The starting design was a 118-residue nanobody (VHH) directed against a polymerase nucleotidyl transferase domain-containing protein from Verrucomicrobiales. All structures and binding effects described here were computed, not measured.

Target sequence: MTDIKRYCDDIAAACKPQRIILFGSYAYGKPTEDSDVDVLVVLPKSRRVMRDTAVKIRLKVDADFPVDVLVRGEVEVERRVRQKDLFMTHITNEGKVMYEAVHA

Starting design: EVQLVESGGGLVQPGGSLTLSCAASGFTFSKYIMAWYRQAPGKKRELVAAIFLGGTTQYMDSVKGRFTISRDNAKNSVYLQMNSLRAEDTAVYYCARLYGFFIGADSWGQGTLVTVSS

The predicted pose of the binder on its target:
Amino acid sequence: MTDIKRYCDDIAAACKPQRIILFGSYAYGKPTEDSDVDVLVVLPKSRRVMRDTAVKIRLKVDADFPVDVLVRGEVEVERRVRQKDLFMTHITNEGKVMYEAVHA
Amino acid sequence: EVQLVESGGGLVQPGGSLTLSCAASGFTFSKYIMAWYRQAPGKKRELVAAIFLGGTTQYMDSVKGRFTISRDNAKNSVYLQMNSLRAEDTAVYYCARLYGFFIGADSWGQGTLVTVSS
Repeated sequence: MTDIKRYCDDIAAACKPQRIILFGSYAYGKPTEDSDVDVLVVLPKSRRVMRDTAVKIRLKVDADFPVDVLVRGEVEVERRVRQKDLFMTHITNEGKVMYEAVHA
Repeated sequence: EVQLVESGGGLVQPGGSLTLSCAASGFTFSKYIMAWYRQAPGKKRELVAAIFLGGTTQYMDSVKGRFTISRDNAKNSVYLQMNSLRAEDTAVYYCARLYGFFIGADSWGQGTLVTVSS
């Protein structure tokens, strides 16, 4: 968990997201040695989501463990939760918030 | 106010070494990615090296294996050890605080000149 928190802090310093949410087996399951650490990076509404952002994070922010990074805009996350999208609702409701932007 | 003050530049022969230092003040140093950029005459400023909060590093390809970035959070300082210097390393070197690694710098020092010449 300490290594996962450090990784999330480095992502936050790299791209200044609105929040980062840990999901999947490391958040609410029983991880195995083959399990990836799953993180959702939510970008603020003022920022356009570039399709390469997840790849750039994986390439430039070092992790000592297998990780899967999803990047989404806050507008899309809010819309999918409002529309009862099962995947996004589960992450939002059951995931662990690893980073949250501190200002209004 | 944010202040970044570089030192350690000078004239050195090819193959030589220099250590650049940057003293930072006016912000919570340990919460920012710090970086060195350089600008050669007639060229755009380019990222040389960056160091993340936990000490992991990124380098431009041409300096990998020759340059080492480091930080000392207790001294609010970032360093660039430059070894095996080449003529193409001649530039003004700038210490920078990154707003975000993928976004850019928001604060710069005045720069320190490194000249690599016979």

Residues are numbered sequentially along each chain. The nanobody sat against two helical stretches of the target and their adjoining loops. In CDR3, F102 lay against target A14, C15, K56, I57 and K60, and F101 against target A14 and K60; both formed main-chain hydrogen bonds with the backbone of A14. The flanking Y99 and I103 touched target K16. I33 of CDR1 and L53 of CDR2 met target A13. Elsewhere in CDR2, F52 rested on target D10 and T56 on target D62, while Q58 lay against target K60 and hydrogen-bonded to its backbone. Each mutant was made from, and compared with, the reference, meaning the best design up to that point. All substitutions are in the binder.

The F102Y mutant was assessed for binding and was predicted to bind far less strongly than the reference. F102 had been surrounded by target A14, C15, K56, I57 and K60, whereas the mutant could not be placed reliably. The added hydroxyl may have lacked room or a polar partner.

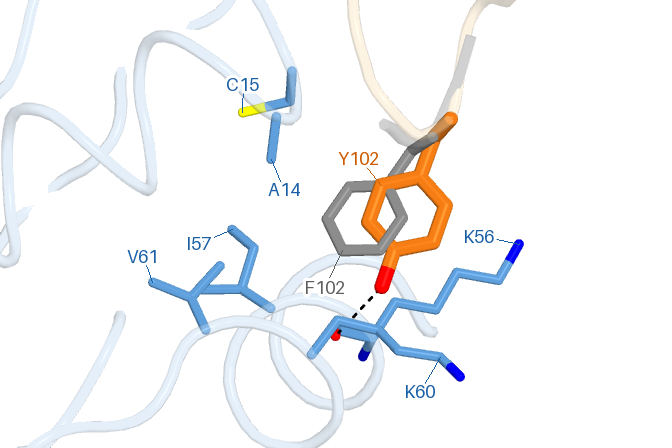
F102Y, with the old side chain in gray, the new one in orange, and target A14, C15, K56, I57, K60 and V61 in blue. Throughout, dashed lines are the polar contacts of just the one model drawn; the discussion ignores those that don't recur across predictions.

The I33L mutant was expected to lose affinity. Isoleucine had touched target A13, and no dependable binding mode emerged with leucine. Since the two are isomers, side-chain shape probably mattered at this CDR1 position.

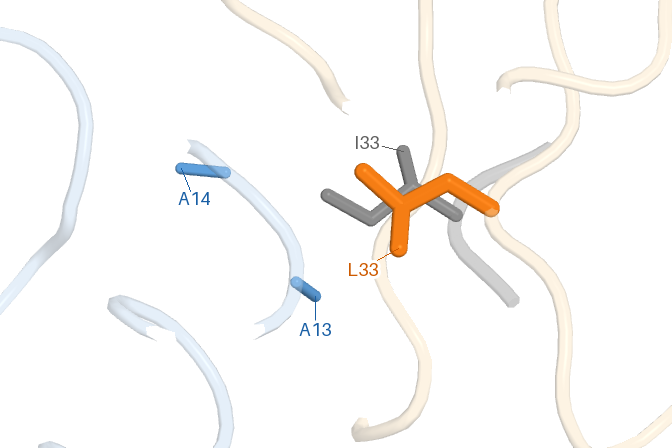
I33L beside target A13 and A14.

The computed affinity of F101E came out far behind that of the reference. The ring had covered target A14 and K60; the placement of the mutant was uncertain. Although glutamate could in principle pair with the lysine, it is a poor cover for an alanine methyl group.

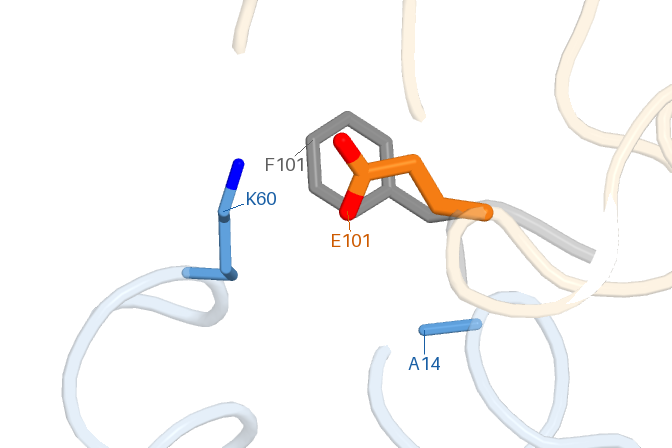
F101E with target A14 and K60.

For F102L, the predicted verdict was an impaired binder. No reliable arrangement replaced the ring's contacts with both target helices. The penalty was smaller than with tyrosine, perhaps because leucine remained nonpolar while filling the site incompletely.

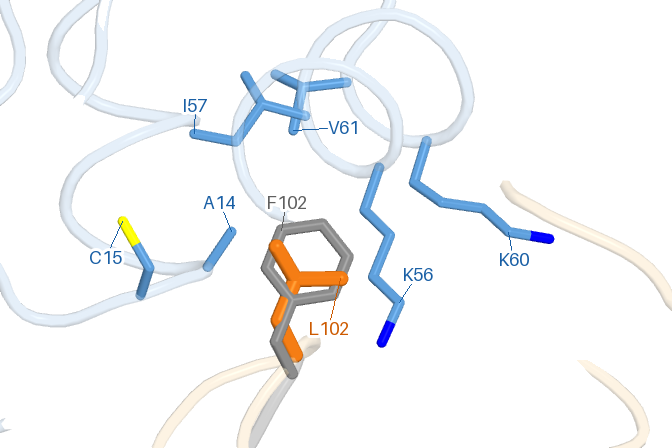
F102L among target A14, C15, K56, I57, K60 and V61.

When F52S was examined, modelled binding was greatly diminished. The CDR2 ring had rested on target D10, and the mutant had no well-defined position. Serine presumably offered too little surface to replace it.

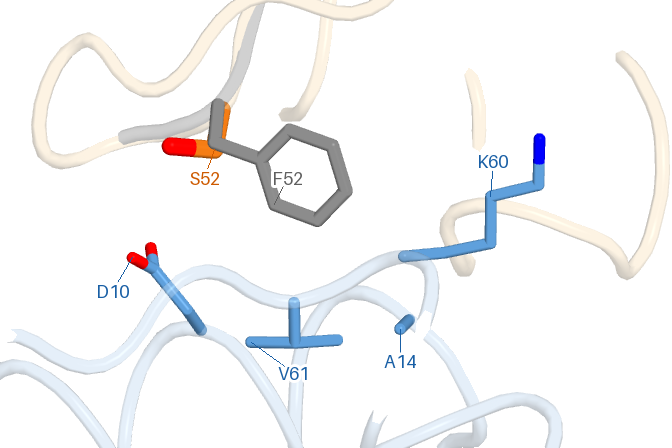
F52S laid onto the earlier design's pose, near target D10, A14, K60 and V61.

The Y99G mutant was predicted to bind much more weakly than the reference. It removed the side chain that lay against target K16, and the complex became uncertain. Glycine may also have made CDR3 more flexible.

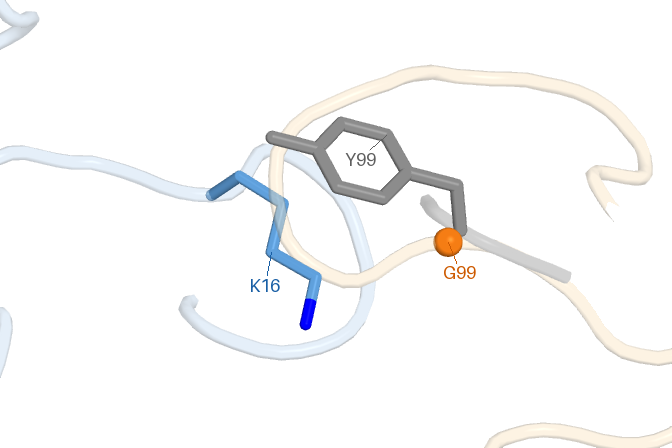
Y99G superimposed on the earlier design's pose, beside target K16.

The I33F mutant was expected to lose much of its affinity. The isoleucine contact with target A13 gave way to an unresolved binding mode, suggesting that a ring was too bulky this close to the helix.

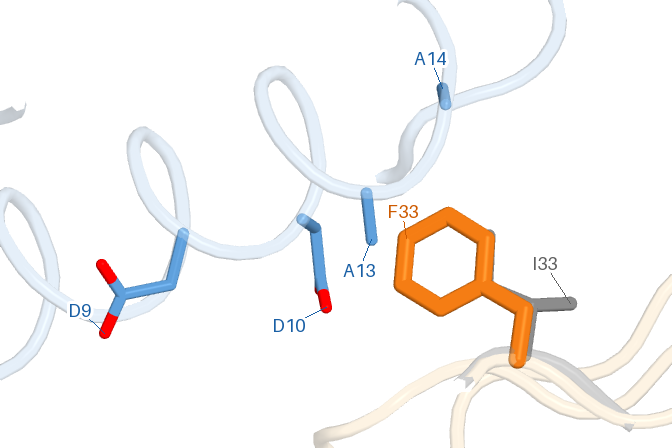
I33F laid onto the earlier design's pose, with target D9, D10, A13 and A14.

Set against the reference, the predicted affinity of L53R fell far behind. Leucine had given target A13 a nonpolar partner, and the mutant could not be positioned with confidence. Despite the nearby target aspartates, a long, charged side chain apparently did not suit this part of CDR2.

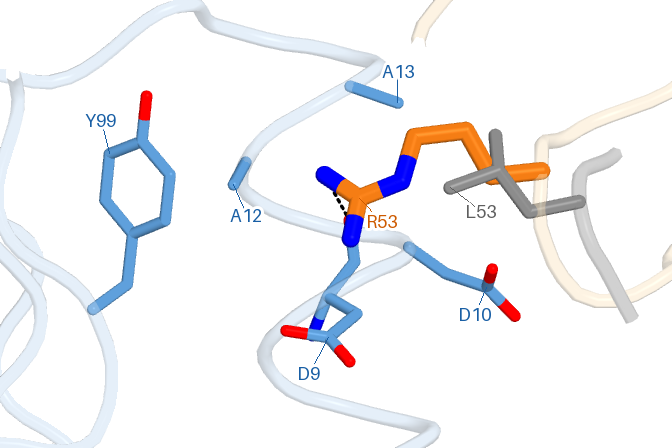
L53R near target D9, D10, A12 and A13.

For T56K, the computed verdict was an improved binder. Lysine kept threonine's contact with target D62 and added a salt bridge to target D64, so its reach and positive charge probably suited this acidic loop. Binder I33 also gained contact with target A14, and F102 with target V61. T56K was carried forward in the reference.

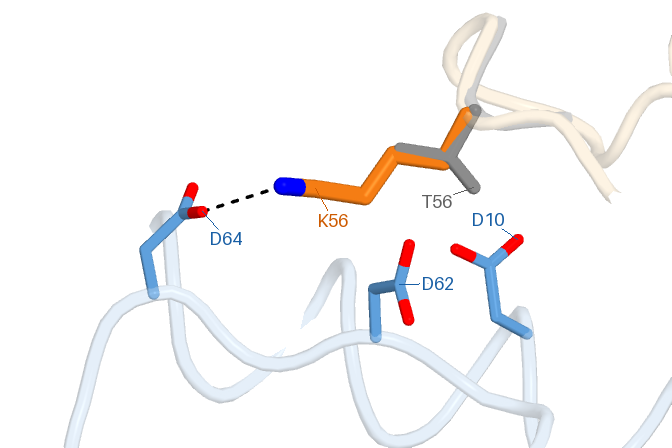
T56K with target D10, D62 and D64.

F101H greatly diminished predicted binding. Phenylalanine had lain on target A14 and K60, but histidine yielded no trustworthy complex. Together with the glutamate result, this suggested a need for hydrophobic surface that a smaller, polar ring could not meet.

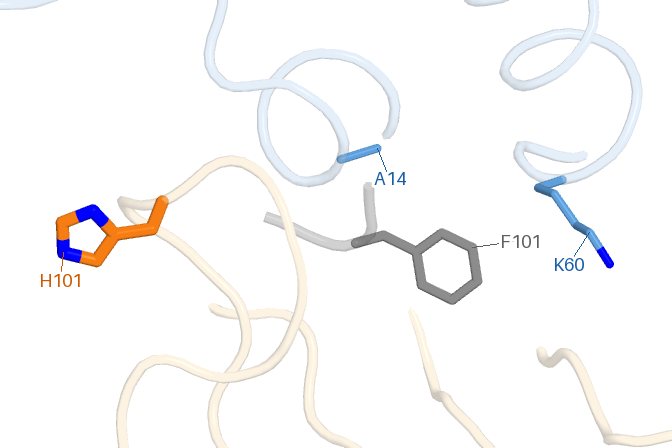
F101H superimposed on the earlier design's pose, with target A14 and K60.

On assessment, Y99V was predicted to bind less strongly than the reference. Valine still touched target K16, but binder I33 lost contact with target A14, and L53 with target D9. The setback was milder than with glycine, consistent with valine replacing part of the tyrosine's packing.

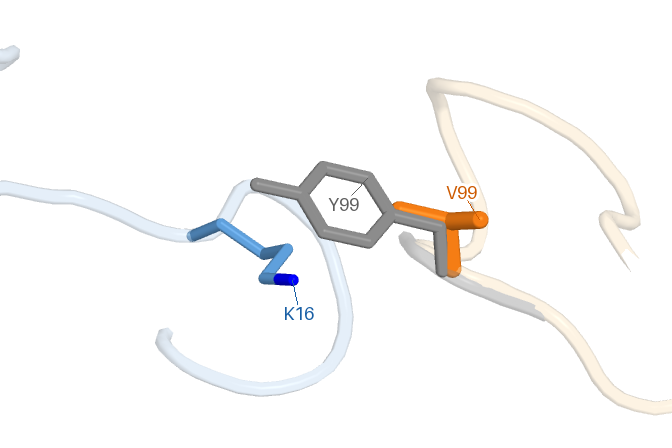
Y99V beside target K16.

The F102H mutant was expected to suffer a large loss of affinity. Phenylalanine had nestled among target A14, K56, I57, K60 and V61, and the mutant's position was indeterminate. As with tyrosine, a more polar ring seemed ill suited to this site.

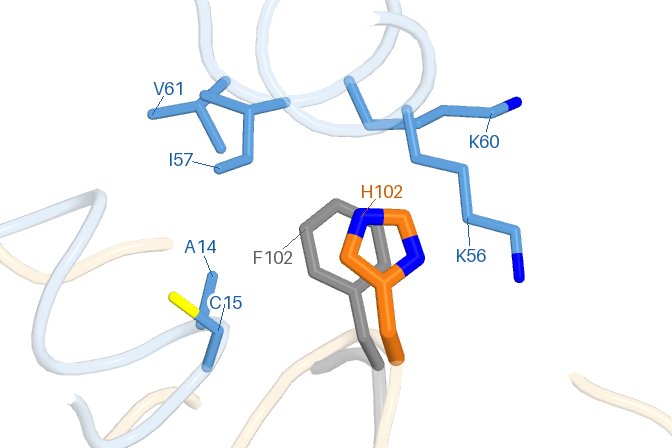
F102H laid onto the earlier design's pose, among target A14, C15, K56, I57, K60 and V61.

The computed affinity of I33F, now made in the T56K background, came out far behind. Isoleucine had touched target A13 and A14, and phenylalanine again gave no reliable placement. The lysine in CDR2 evidently did not offset the presumed crowding.

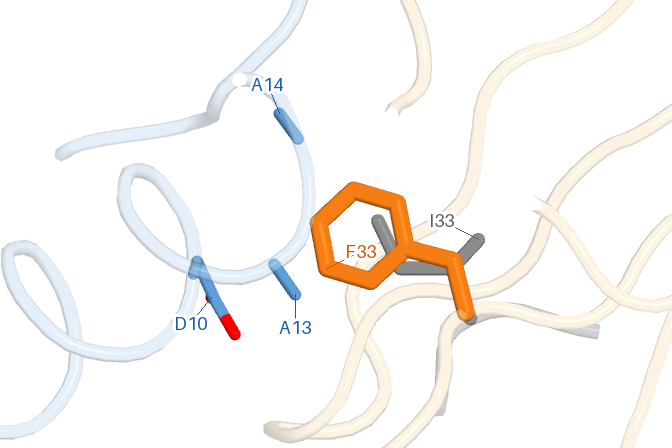
I33F near target D10, A13 and A14.

For L98E, the prediction was an improved binder. Neither residue at this CDR3 position touched the target consistently, so direct contacts did not explain the gain. Binder F101 acquired a backbone-to-backbone hydrogen bond with target A13, and F102 regained target C15, while the contacts of I33, F101 and F102 with target A14, K60 and V61, respectively, were lost. The loop may have settled differently. L98E joined T56K in the reference.

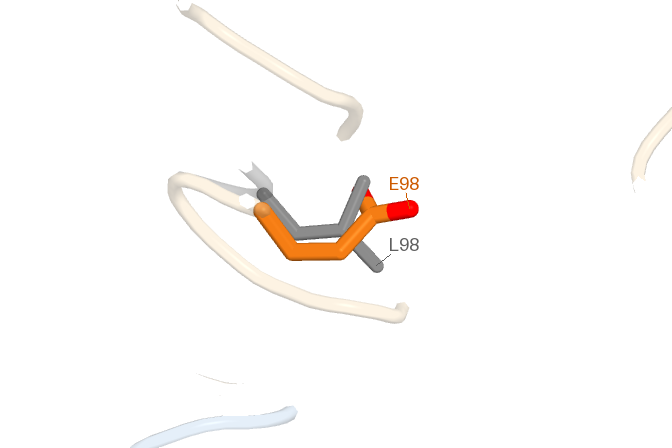
L98E, with no target residue close enough to be drawn.

When Q58W was examined, modelled binding was sharply reduced. Glutamine had hydrogen-bonded to the backbone of target K60, a residue that tryptophan only grazed. Binder F101 recovered its contact with K60, but the L53 backbone lost a hydrogen bond to target D10. Added bulk apparently could not replace these polar interactions.

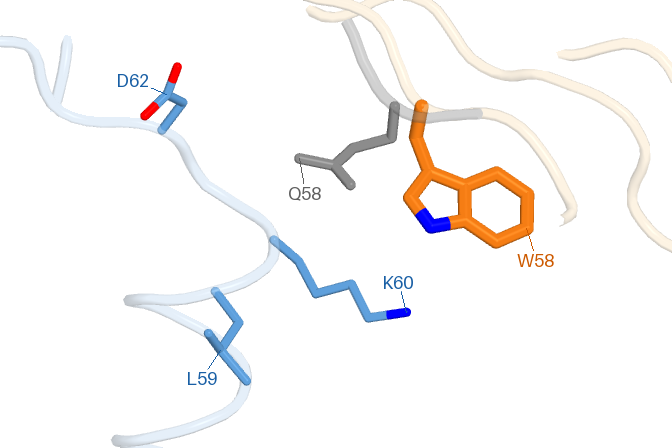
Q58W with target L59, K60 and D62.

The G54K mutant was predicted to bind far less strongly than the reference. Glycine had only brushed target D10, and with lysine the complex was poorly defined. This part of CDR2 may lack room for a long side chain, even one of opposite charge to the aspartate.

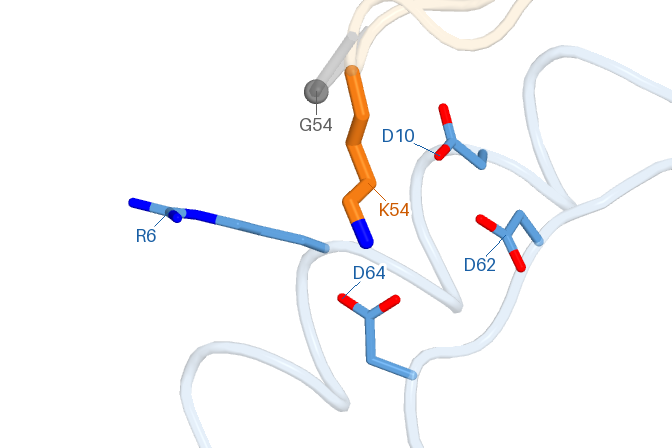
G54K near target R6, D10, D62 and D64.

The Q58I mutant was expected to lose considerable affinity. Isoleucine still lay against target K60, but its side chain could not hydrogen-bond to the backbone. Both substitutions at this position removed that bond, making it the likely source of glutamine's advantage.

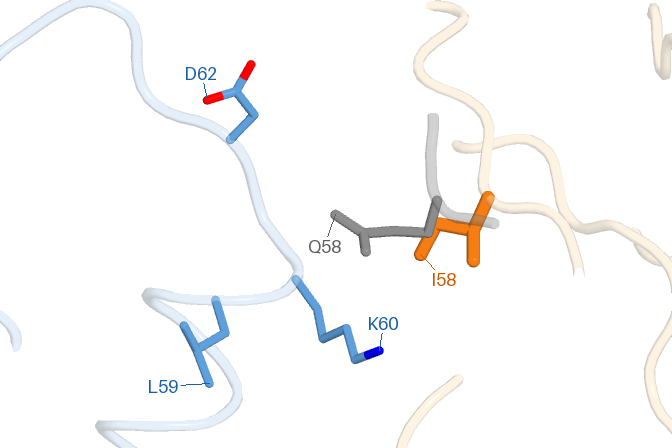
Q58I with target L59, K60 and D62.

The predicted affinity of F102T trailed the reference by a wide margin. No credible binding mode replaced the ring's packing on target A14, C15, K56, I57 and K60. Threonine was probably both too small and too polar.

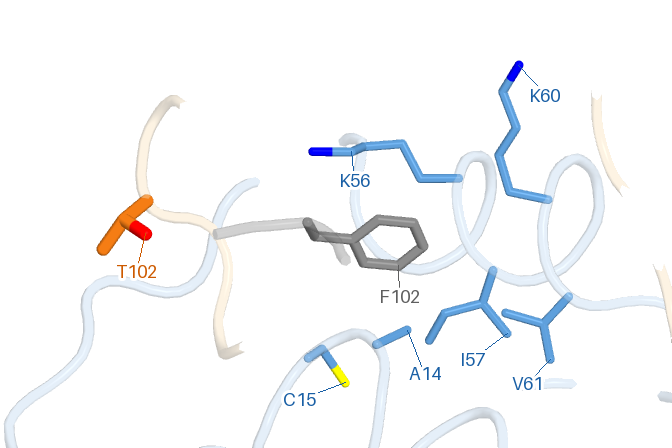
F102T superimposed on the earlier design's pose, among target A14, C15, K56, I57, K60 and V61.

For G54S, the computed verdict was an improved binder. Where glycine had scarcely reached target D10, serine hydrogen-bonded to it through both backbone and side chain. A short hydroxyl donor apparently fitted where lysine had not. Binder F101, F102 and I103 also gained contacts with target K60, V61 and C15, respectively. G54S was retained.

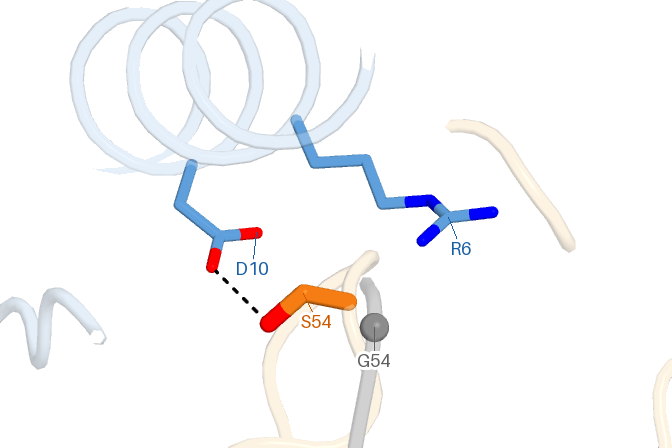
G54S beside target R6 and D10.

The highest-ranked design of the series was T56K/L98E/G54S. It was predicted to bind far better than the starting design, and its interface was modelled with confidence.

Final design: EVQLVESGGGLVQPGGSLTLSCAASGFTFSKYIMAWYRQAPGKKRELVAAIFLSGKTQYMDSVKGRFTISRDNAKNSVYLQMNSLRAEDTAVYYCAREYGFFIGADSWGQGTLVTVSS

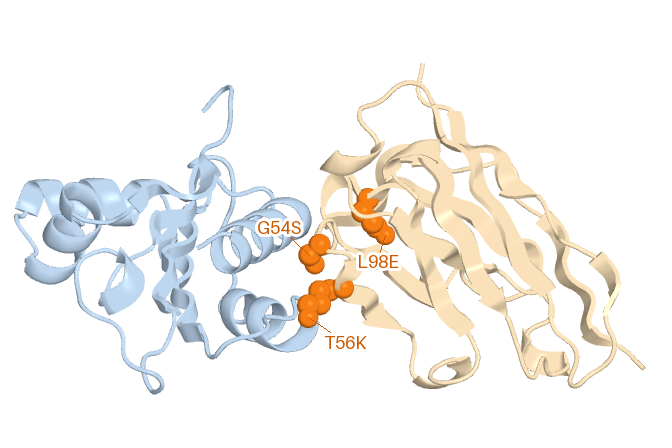
The whole final complex, with the target in pale blue, the binder in pale orange and the T56K/L98E/G54S side chains as orange spheres.

Overall, the predictions favored a hydrophobic center over target A13, A14 and the helix bearing I57 and K60. On the binder, this meant phenylalanine at 101 and 102, isoleucine at 33 and leucine at 53, flanked by aromatic F52 against target D10 and Y99 against target K16. Around that center they favored specific polar partners: a small hydrogen-bond donor at 54 for target D10, lysine at 56 for target D62 and D64, and glutamine at 58 for the backbone of target K60. Glutamate was preferred to leucine at 98, probably for an indirect reason. The predictions disfavored making the central rings smaller or more polar, trimming the aromatics at 52 and 99, reshaping or enlarging residue 33, placing long cationic side chains at 53 or 54, and trading the hydrogen bond at 58 for hydrophobic bulk.